Designing a nanobody against a PIN domain-containing protein

The site on this PIN domain-containing protein from Pedobacter poses a problem of mixed chemistry. Its helices and loops display isoleucine, leucine and phenylalanine beside serine and glutamate, so a binder must cover greasy surface while accommodating polar groups. All structures and effects here come from comparing computed models of the complex, not from measurement.

Target: MTLLLDTNIILDIILVREPFFQDSSKIFELIDGTIIKRCITASSITDIYYIVKKNSGHSNAISFIESLIITVDPLNVNRDTITLALHSNFSDFEDAVQSASAELNNVDFIISRNTKDFTAGKIPAQTPTDFLKKHKNN

Starting nanobody: EVQLVESGGGLVQPGGSLTLSCAASGSTSGLIGMAWYRQAPGKKRELVAGISIIDNIRYADSVKGRFTISRDNAKNSVYLQMNSLRAEDTAVYYCAVLLFSREKFTHWGQGTLVTVSS

Predicted structure:
């Protein structure tokens, strides 16, 4: 099973943002990464870099990204991704690119705090909470 | 691997103060944040305070205004200043670090006992 993590899943953790911080952390804590593959888009990595750099400097941001990609696989954002996103019915282009990347990489679910943002795409979205309920008993 | 060393627990009277310390050593790259949890007898372990790598802080409602979390980036250490201690603060306090690794996301200390009693 392969998940695409919306950029905000990582941001909710590093910004300690409720209501999703605890369940977003559980995506990493309670789910064995050898059975469930976690991915993010390459463009999400640059967003995460700038947030960490602004607060903790370049070296800490690079070290953070190096560690993130140990457990979360970056997916390509290339011409095919952009072309698919441009021809979509999404109103938000960043969401279109994430949905297109998920589709082109055979992702099973997009994990996002706002599942409505992905209804125009082929890949279903779930909140961290809903995913954990359906795929792991508490 | 990551090793966590907690200190600062003990017996204190109501209204007193304690400072807990936790030092992380070993493989600490990918550190996302550090936190203090506590577990009283017969209760679930609960978050007391957390601090992220970008210094965003969260407190449990029960400790706001009384407890202060801080960290020393150079030492990979986290501190919990506990003031105005109450009997209900009696618990084993656990240091936790959150980090990306191939093995575990959350790493726990062995715990330090805080007892608030007359």
């Amino acid at each position: 099973m392969t998940l695409l993590l919306d950029t905000n899943i990582i941001l909710d953790i590093i910004l300690v943002r409720e209501p999703f911080f605890q369940d977003s952390s559980k995506i990493f804590e309670l789910i064995d990464g050898t059975i469930i593959k976690r991915c993010i888009t390459a463009s999400s990595i640059t967003d995460i870099y700038y947030i960490v750099k602004k607060n903790s400097g370049h070296s800490n941001a690079i070290s953070f990204i190096e560690s993130l990609i140990i457990t979360v696989d970056p997916l390509n954002v290339n011409r095919d991704t952009i072309t698919l996103a441009l021809h979509s019915n999404f109103s938000d282009f960043e969401d279109a690119v994430q949905s297109a990347s998920a589709e082109l990489n055979n992702v099973d679910f997009i994990i996002s705090r706002n599942t409505k943002d992905f209804t125009a795409g082929k890949i279903p979205a779930q909140t961290p909470t809903d995913f954990l309920k359906k795929h792991k008993n508490n | 691997e990551v090793q966590l060393v907690e200190s600062g627990g003990g017996l204190v009277q109501p209204g007193g103060s304690l400072t807990l310390s936790c030092a992380a050593s070993g493989s600490t790259s990918g550190l996302i944040g550090m936190a203090w949890y506590r577990q009283a007898p017969g209760k679930k372990r609960e978050l007391v305070a957390g601090i992220s790598i970008i210094d965003n802080i969260r407190y449990a409602d029960s400790v706001k205004g009384r407890f202060t979390i801080s960290r020393d980036n150079a030492k990979n250490s986290v501190y919990l200043q506990m003031n105005s201690l109450r009997a209900e603060d009696t618990a084993v306090y656990y240091c936790a670090v959150l980090l990306f690794s191939r093995e575990k996301f959350t790493h726990w200390g062995q715990g330090t006992l805080v007892t608030v009693s007359s």

Numbering is sequential along each chain, and residues belong to the binder unless marked as the target's. At the start, CDR1 touches target I13, F64 and S67, CDR2 lies along target I14 to E18, and CDR3 places F100 and F105 against target F28. Each step edits the parent, the best design so far.

Does the binder bind the target better with F100->S and F105->N?

Prediction: No, far worse. In the parent, F100 rests against target F28, F64 and L68, and F105 against target I13 and F28. The variant cannot be placed reliably. Small polar side chains probably cover this patch poorly, though the effects of the edits cannot be separated.

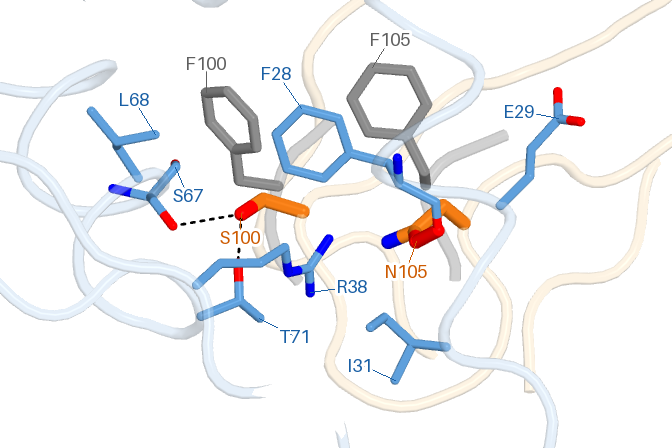
F100->S and F105->N near target F28, E29 and L68, with old side chains gray, new ones orange and target residues blue. In every panel, a dashed line is a polar contact in that particular model; a bond that most other predictions lack is treated as absent in the text.

True or false: do I32->Y and I53->M change predicted binding very little?

Prediction: False; binding deteriorates. I32 lies against target I13 and F64, and the backbone of I53 hydrogen-bonds to target S56. The new contacts are uncertain, but tyrosine may be too bulky for position 32.

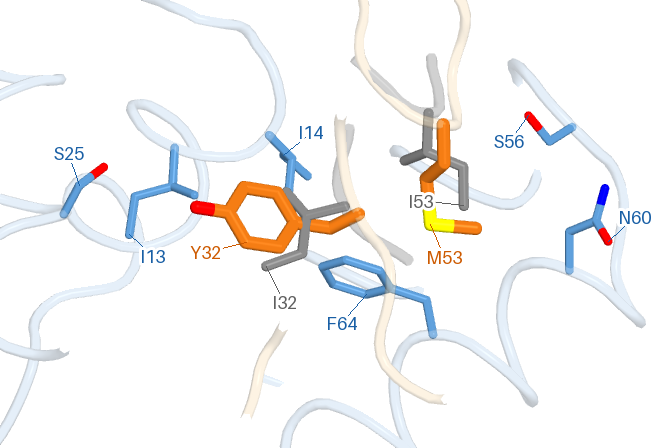
I32->Y and I53->M near target I13, S56 and F64.

How do G30->T and L31->E alter the modelled interaction?

Prediction: They leave it about the same. The backbone hydrogen bond from G30 to target S67 gives way to packing by T30, perhaps an even trade. L31 only grazes target F64, and E31 makes no lasting contact.

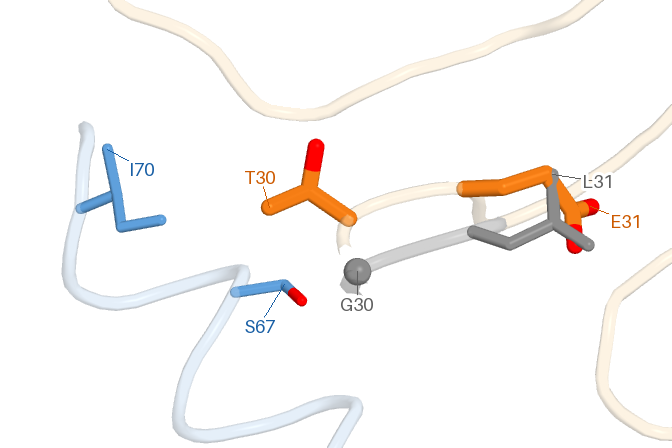
G30->T and L31->E near target S67 and I70.

Do I32->F and F100->R reduce predicted affinity?

Prediction: Yes, affinity seems to decrease. Both parent residues touch target F64, and the variant has no dependable pose. Crowding at position 32, or a charge beside nonpolar target F28 and L68, could be responsible.

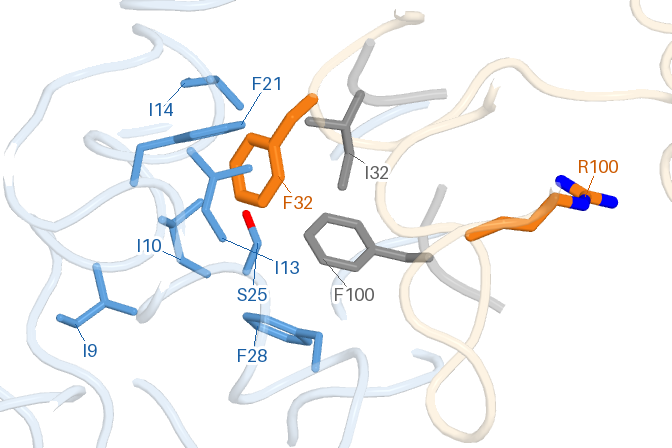
F100->R and I32->F laid onto the parent's pose, near target I13, F21 and F28.

If I32->M, S52->L, R58->S and F105->V are made, does predicted binding suffer?

Prediction: Yes, severely. In the parent, S52 and R58 hydrogen-bond to the backbone of target I14 and V16 respectively, while I32 and F105 meet target I13. Leucine lacks serine's hydroxyl and valine lacks phenylalanine's reach, but with no trustworthy pose the cause stays open.

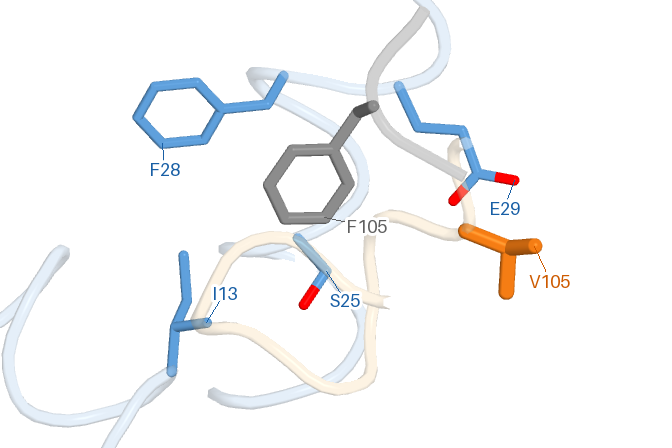
F105->V laid onto the parent's pose, near target I13, S25, F28 and E29.

Is binding expected to be better with F100->V and S101->V?

Prediction: No, far worse. F100 sits among target F28, F64 and L68, while S101 just brushes target I70 and T71. Where the valines settle is unclear. Adjacent beta-branched residues may distort the loop, so lost packing need not be the explanation.

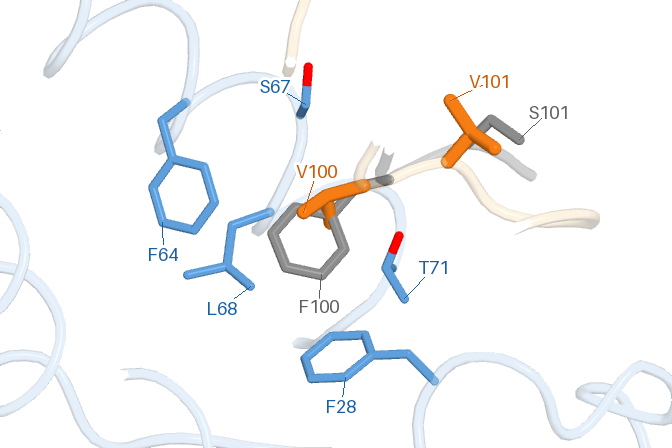
F100->V and S101->V near target F28, F64, L68 and T71.

True or false: do G30->Y and F105->Q leave predicted binding nearly unchanged?

Prediction: False; binding deteriorates. The parent has the G30 backbone bond to target S67 and the F105 ring against target I13 and F28. The variant's placement is unresolved, but another setback involving F105 suggests that its ring matters.

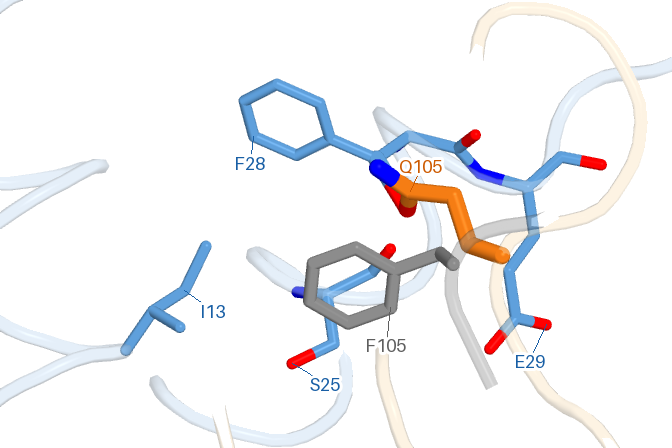
F105->Q near target I13, S25, F28 and E29.

What do I54->T and S101->V do to the modelled interaction?

Prediction: They diminish it. I54 nestles against target I14, L15 and N55, where threonine would offer less nonpolar surface. No clear pose emerges to support this, and S101->V, at the interface's edge, remains a suspect too.

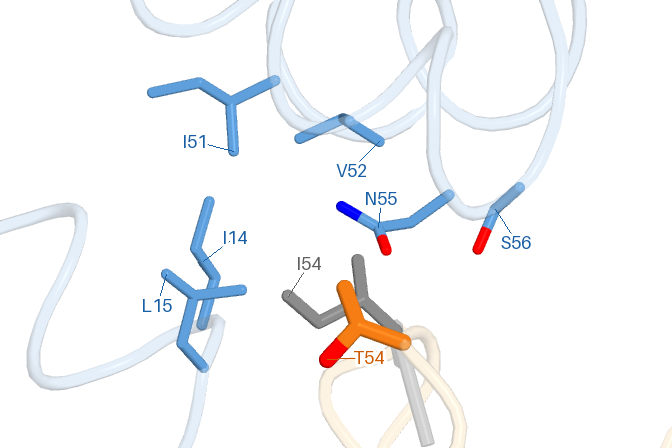
I54->T near target I14, L15 and N55.

Do I32->P, N56->V, L98->F and F105->Y lower predicted affinity?

Prediction: No, affinity seems steady. The pose shifts, and P32 gives up the contacts with target I13 and F64. V56 stays on target L15 without asparagine's hydrogen bond, F98 stays on target F21, and Y105 meets target I13, F21 and S25. Keeping a ring at 105 may help the interface absorb these edits. The starting design remains the parent.

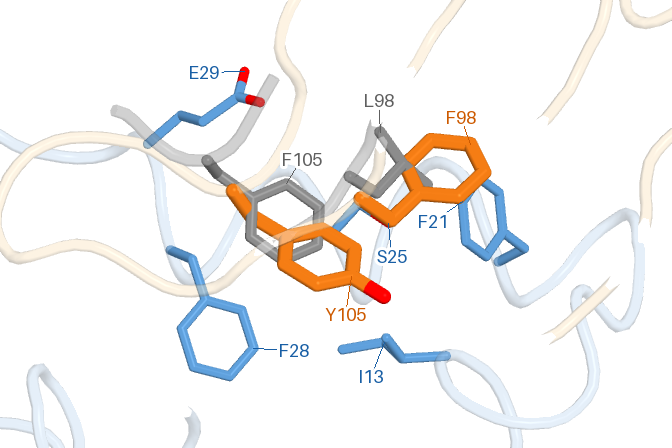
F105->Y and L98->F near target I13, F21, S25 and F28.

If R58->G and T106->I are made, does predicted binding suffer?

Prediction: No, it improves greatly, and both edits are carried forward. G58 gives up arginine's hydrogen bond to target V16 and its contact with target E18, while framework L47 gains packing against target E18, F21 and Q22. I106 presses on target E29, which threonine hardly reaches. Removing the long arginine may let the framework approach, outweighing hydrogen bonds also lost at G30 and N56, but neither edit is tested alone.

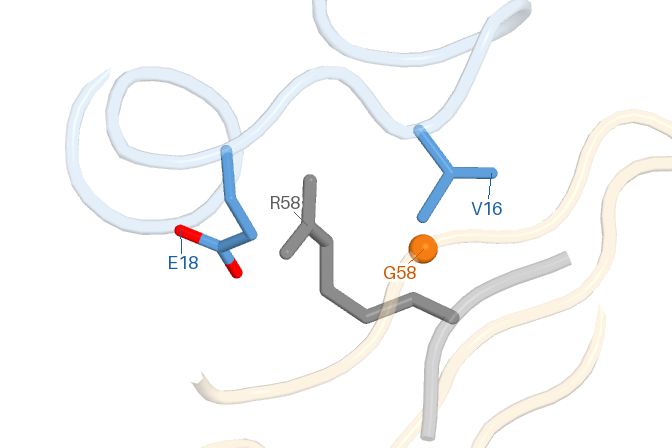
R58->G near target V16 and E18.

Does the modelled binder bind better with Y59->F and F105->Y?

Prediction: No, about the same. Either ring at 59 only skims target E18. Y105 keeps the packing against target F28 and E29, loses target I13 and hydrogen-bonds to target S25, with no evident net benefit.

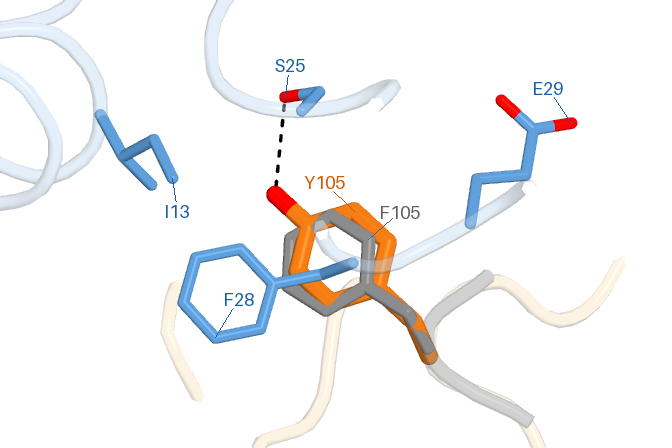
F105->Y near target I13, S25, F28 and E29.

True or false: do Y59->D and F100->G change predicted binding very little?

Prediction: True. Position 59 stays peripheral. G100 abandons target F28, F64 and L68, but I32, Y37 and I54 gain contacts with target S67, Q22 and N60 respectively, which may compensate. In this parent, at least, the F100 ring appears dispensable. Neither edit is kept.

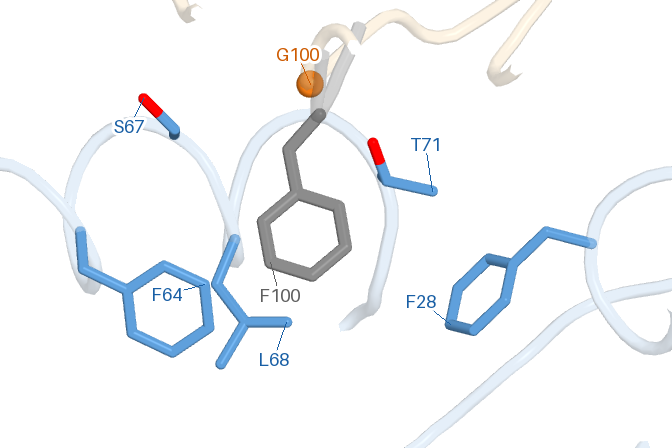
F100->G near target F28, F64 and L68.

How do I54->Y and F105->H alter the computed interaction?

Prediction: It is sharply diminished. Y54 trades target N55 for target V52, and S52 loses its packing against target I14. H105 keeps target F28 but leaves target I13, S25 and E29, instead touching target T71 and hydrogen-bonding to target R38. Bulk at 54, a more polar ring at 105, or both may spoil the fit.

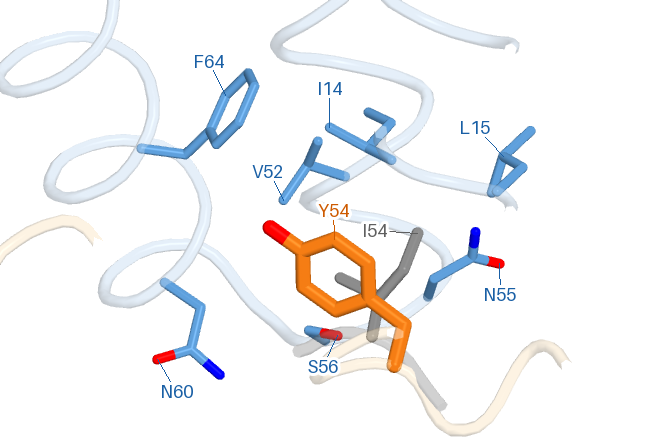
I54->Y near target I14, V52, N55 and S56.

Do G33->V and E103->D reduce predicted affinity?

Prediction: No, affinity seems to increase, and both edits join the parent. G33 makes no lasting contact, whereas V33 reaches the nonpolar target I13 and F21. Position 103 merely loses a faint touch on target I31, so valine is the likelier contributor, though it is not isolated.

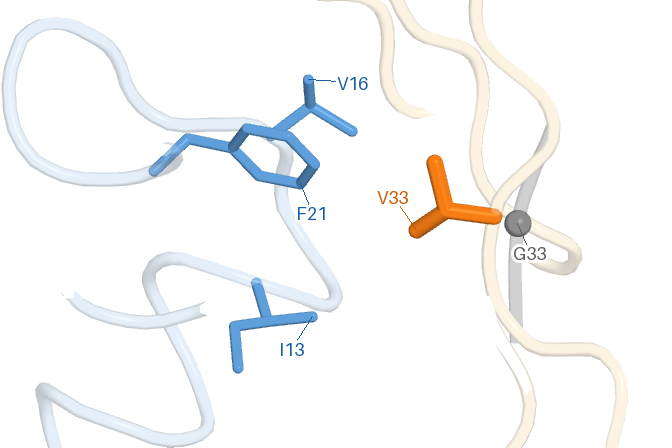
G33->V near target I13, V16 and F21.

With G30->H, N56->A, L99->I and F100->M, is binding expected to suffer?

Prediction: No, it improves, and this variant becomes the parent. Where G30 scarcely meets target S67, H30 hydrogen-bonds to it and lies against target I70. Flexible, nonpolar M100 retains phenylalanine's contacts with target F28, S67 and L68, though not target F64. A56 still touches target L15, and position 99 stays off the interface. The gain belongs to the edits as a group.

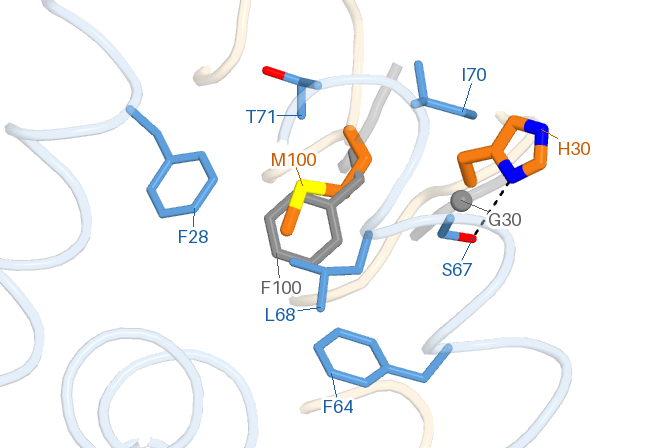
F100->M and G30->H near target F28, S67, L68 and I70.

Is predicted binding better with S52->G, L98->Q, D103->I and K104->L?

Prediction: No, far worse. G52 loses serine's hydrogen bond to the backbone of target I14, and Q98 puts a polar amide where leucine meets target F21. These changes may outweigh the fresh contacts of I103 with target L30 and I35, and of L104 with target S25 and F28. L47 also lets go of target Q22.

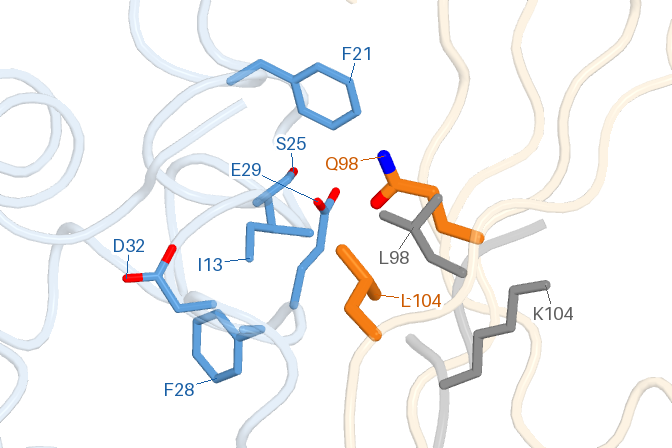
L98->Q and K104->L near target F21, S25 and F28.

The best design carries G30->H, G33->V, N56->A, R58->G, L99->I, F100->M, E103->D and T106->I. Its interface is modelled with confidence, and it is predicted to bind far better than the start.

Final nanobody: EVQLVESGGGLVQPGGSLTLSCAASGSTSHLIVMAWYRQAPGKKRELVAGISIIDAIGYADSVKGRFTISRDNAKNSVYLQMNSLRAEDTAVYYCAVLIMSRDKFIHWGQGTLVTVSS

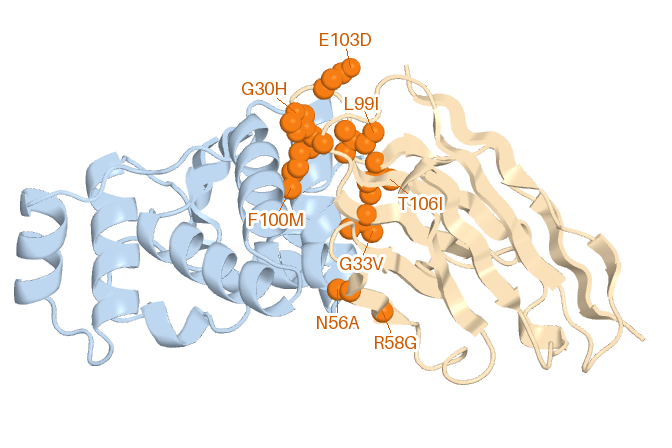
The final complex, with the target pale blue, the binder pale orange and side chains that differ from the start as orange spheres.

The predictions favor broad nonpolar coverage of this target: V33, L47 and L98 around target F21, I54 against target I14 and V52, and phenylalanine or tyrosine at 105 near target S25 and F28. Hydrogen bonds accompany this packing, from S52 to the backbone of target I14 and from H30 to target S67. The largest gain pairs glycine at 58 with isoleucine at 106. Position 100 accepts phenylalanine or methionine, and in one setting even glycine.

The predictions disfavor designs that replace S52 or I54, put a small or polar residue other than tyrosine at 105, place an aromatic ring at 32, or put valine at 101. Because every step combines edits, these are tendencies rather than rules for single positions.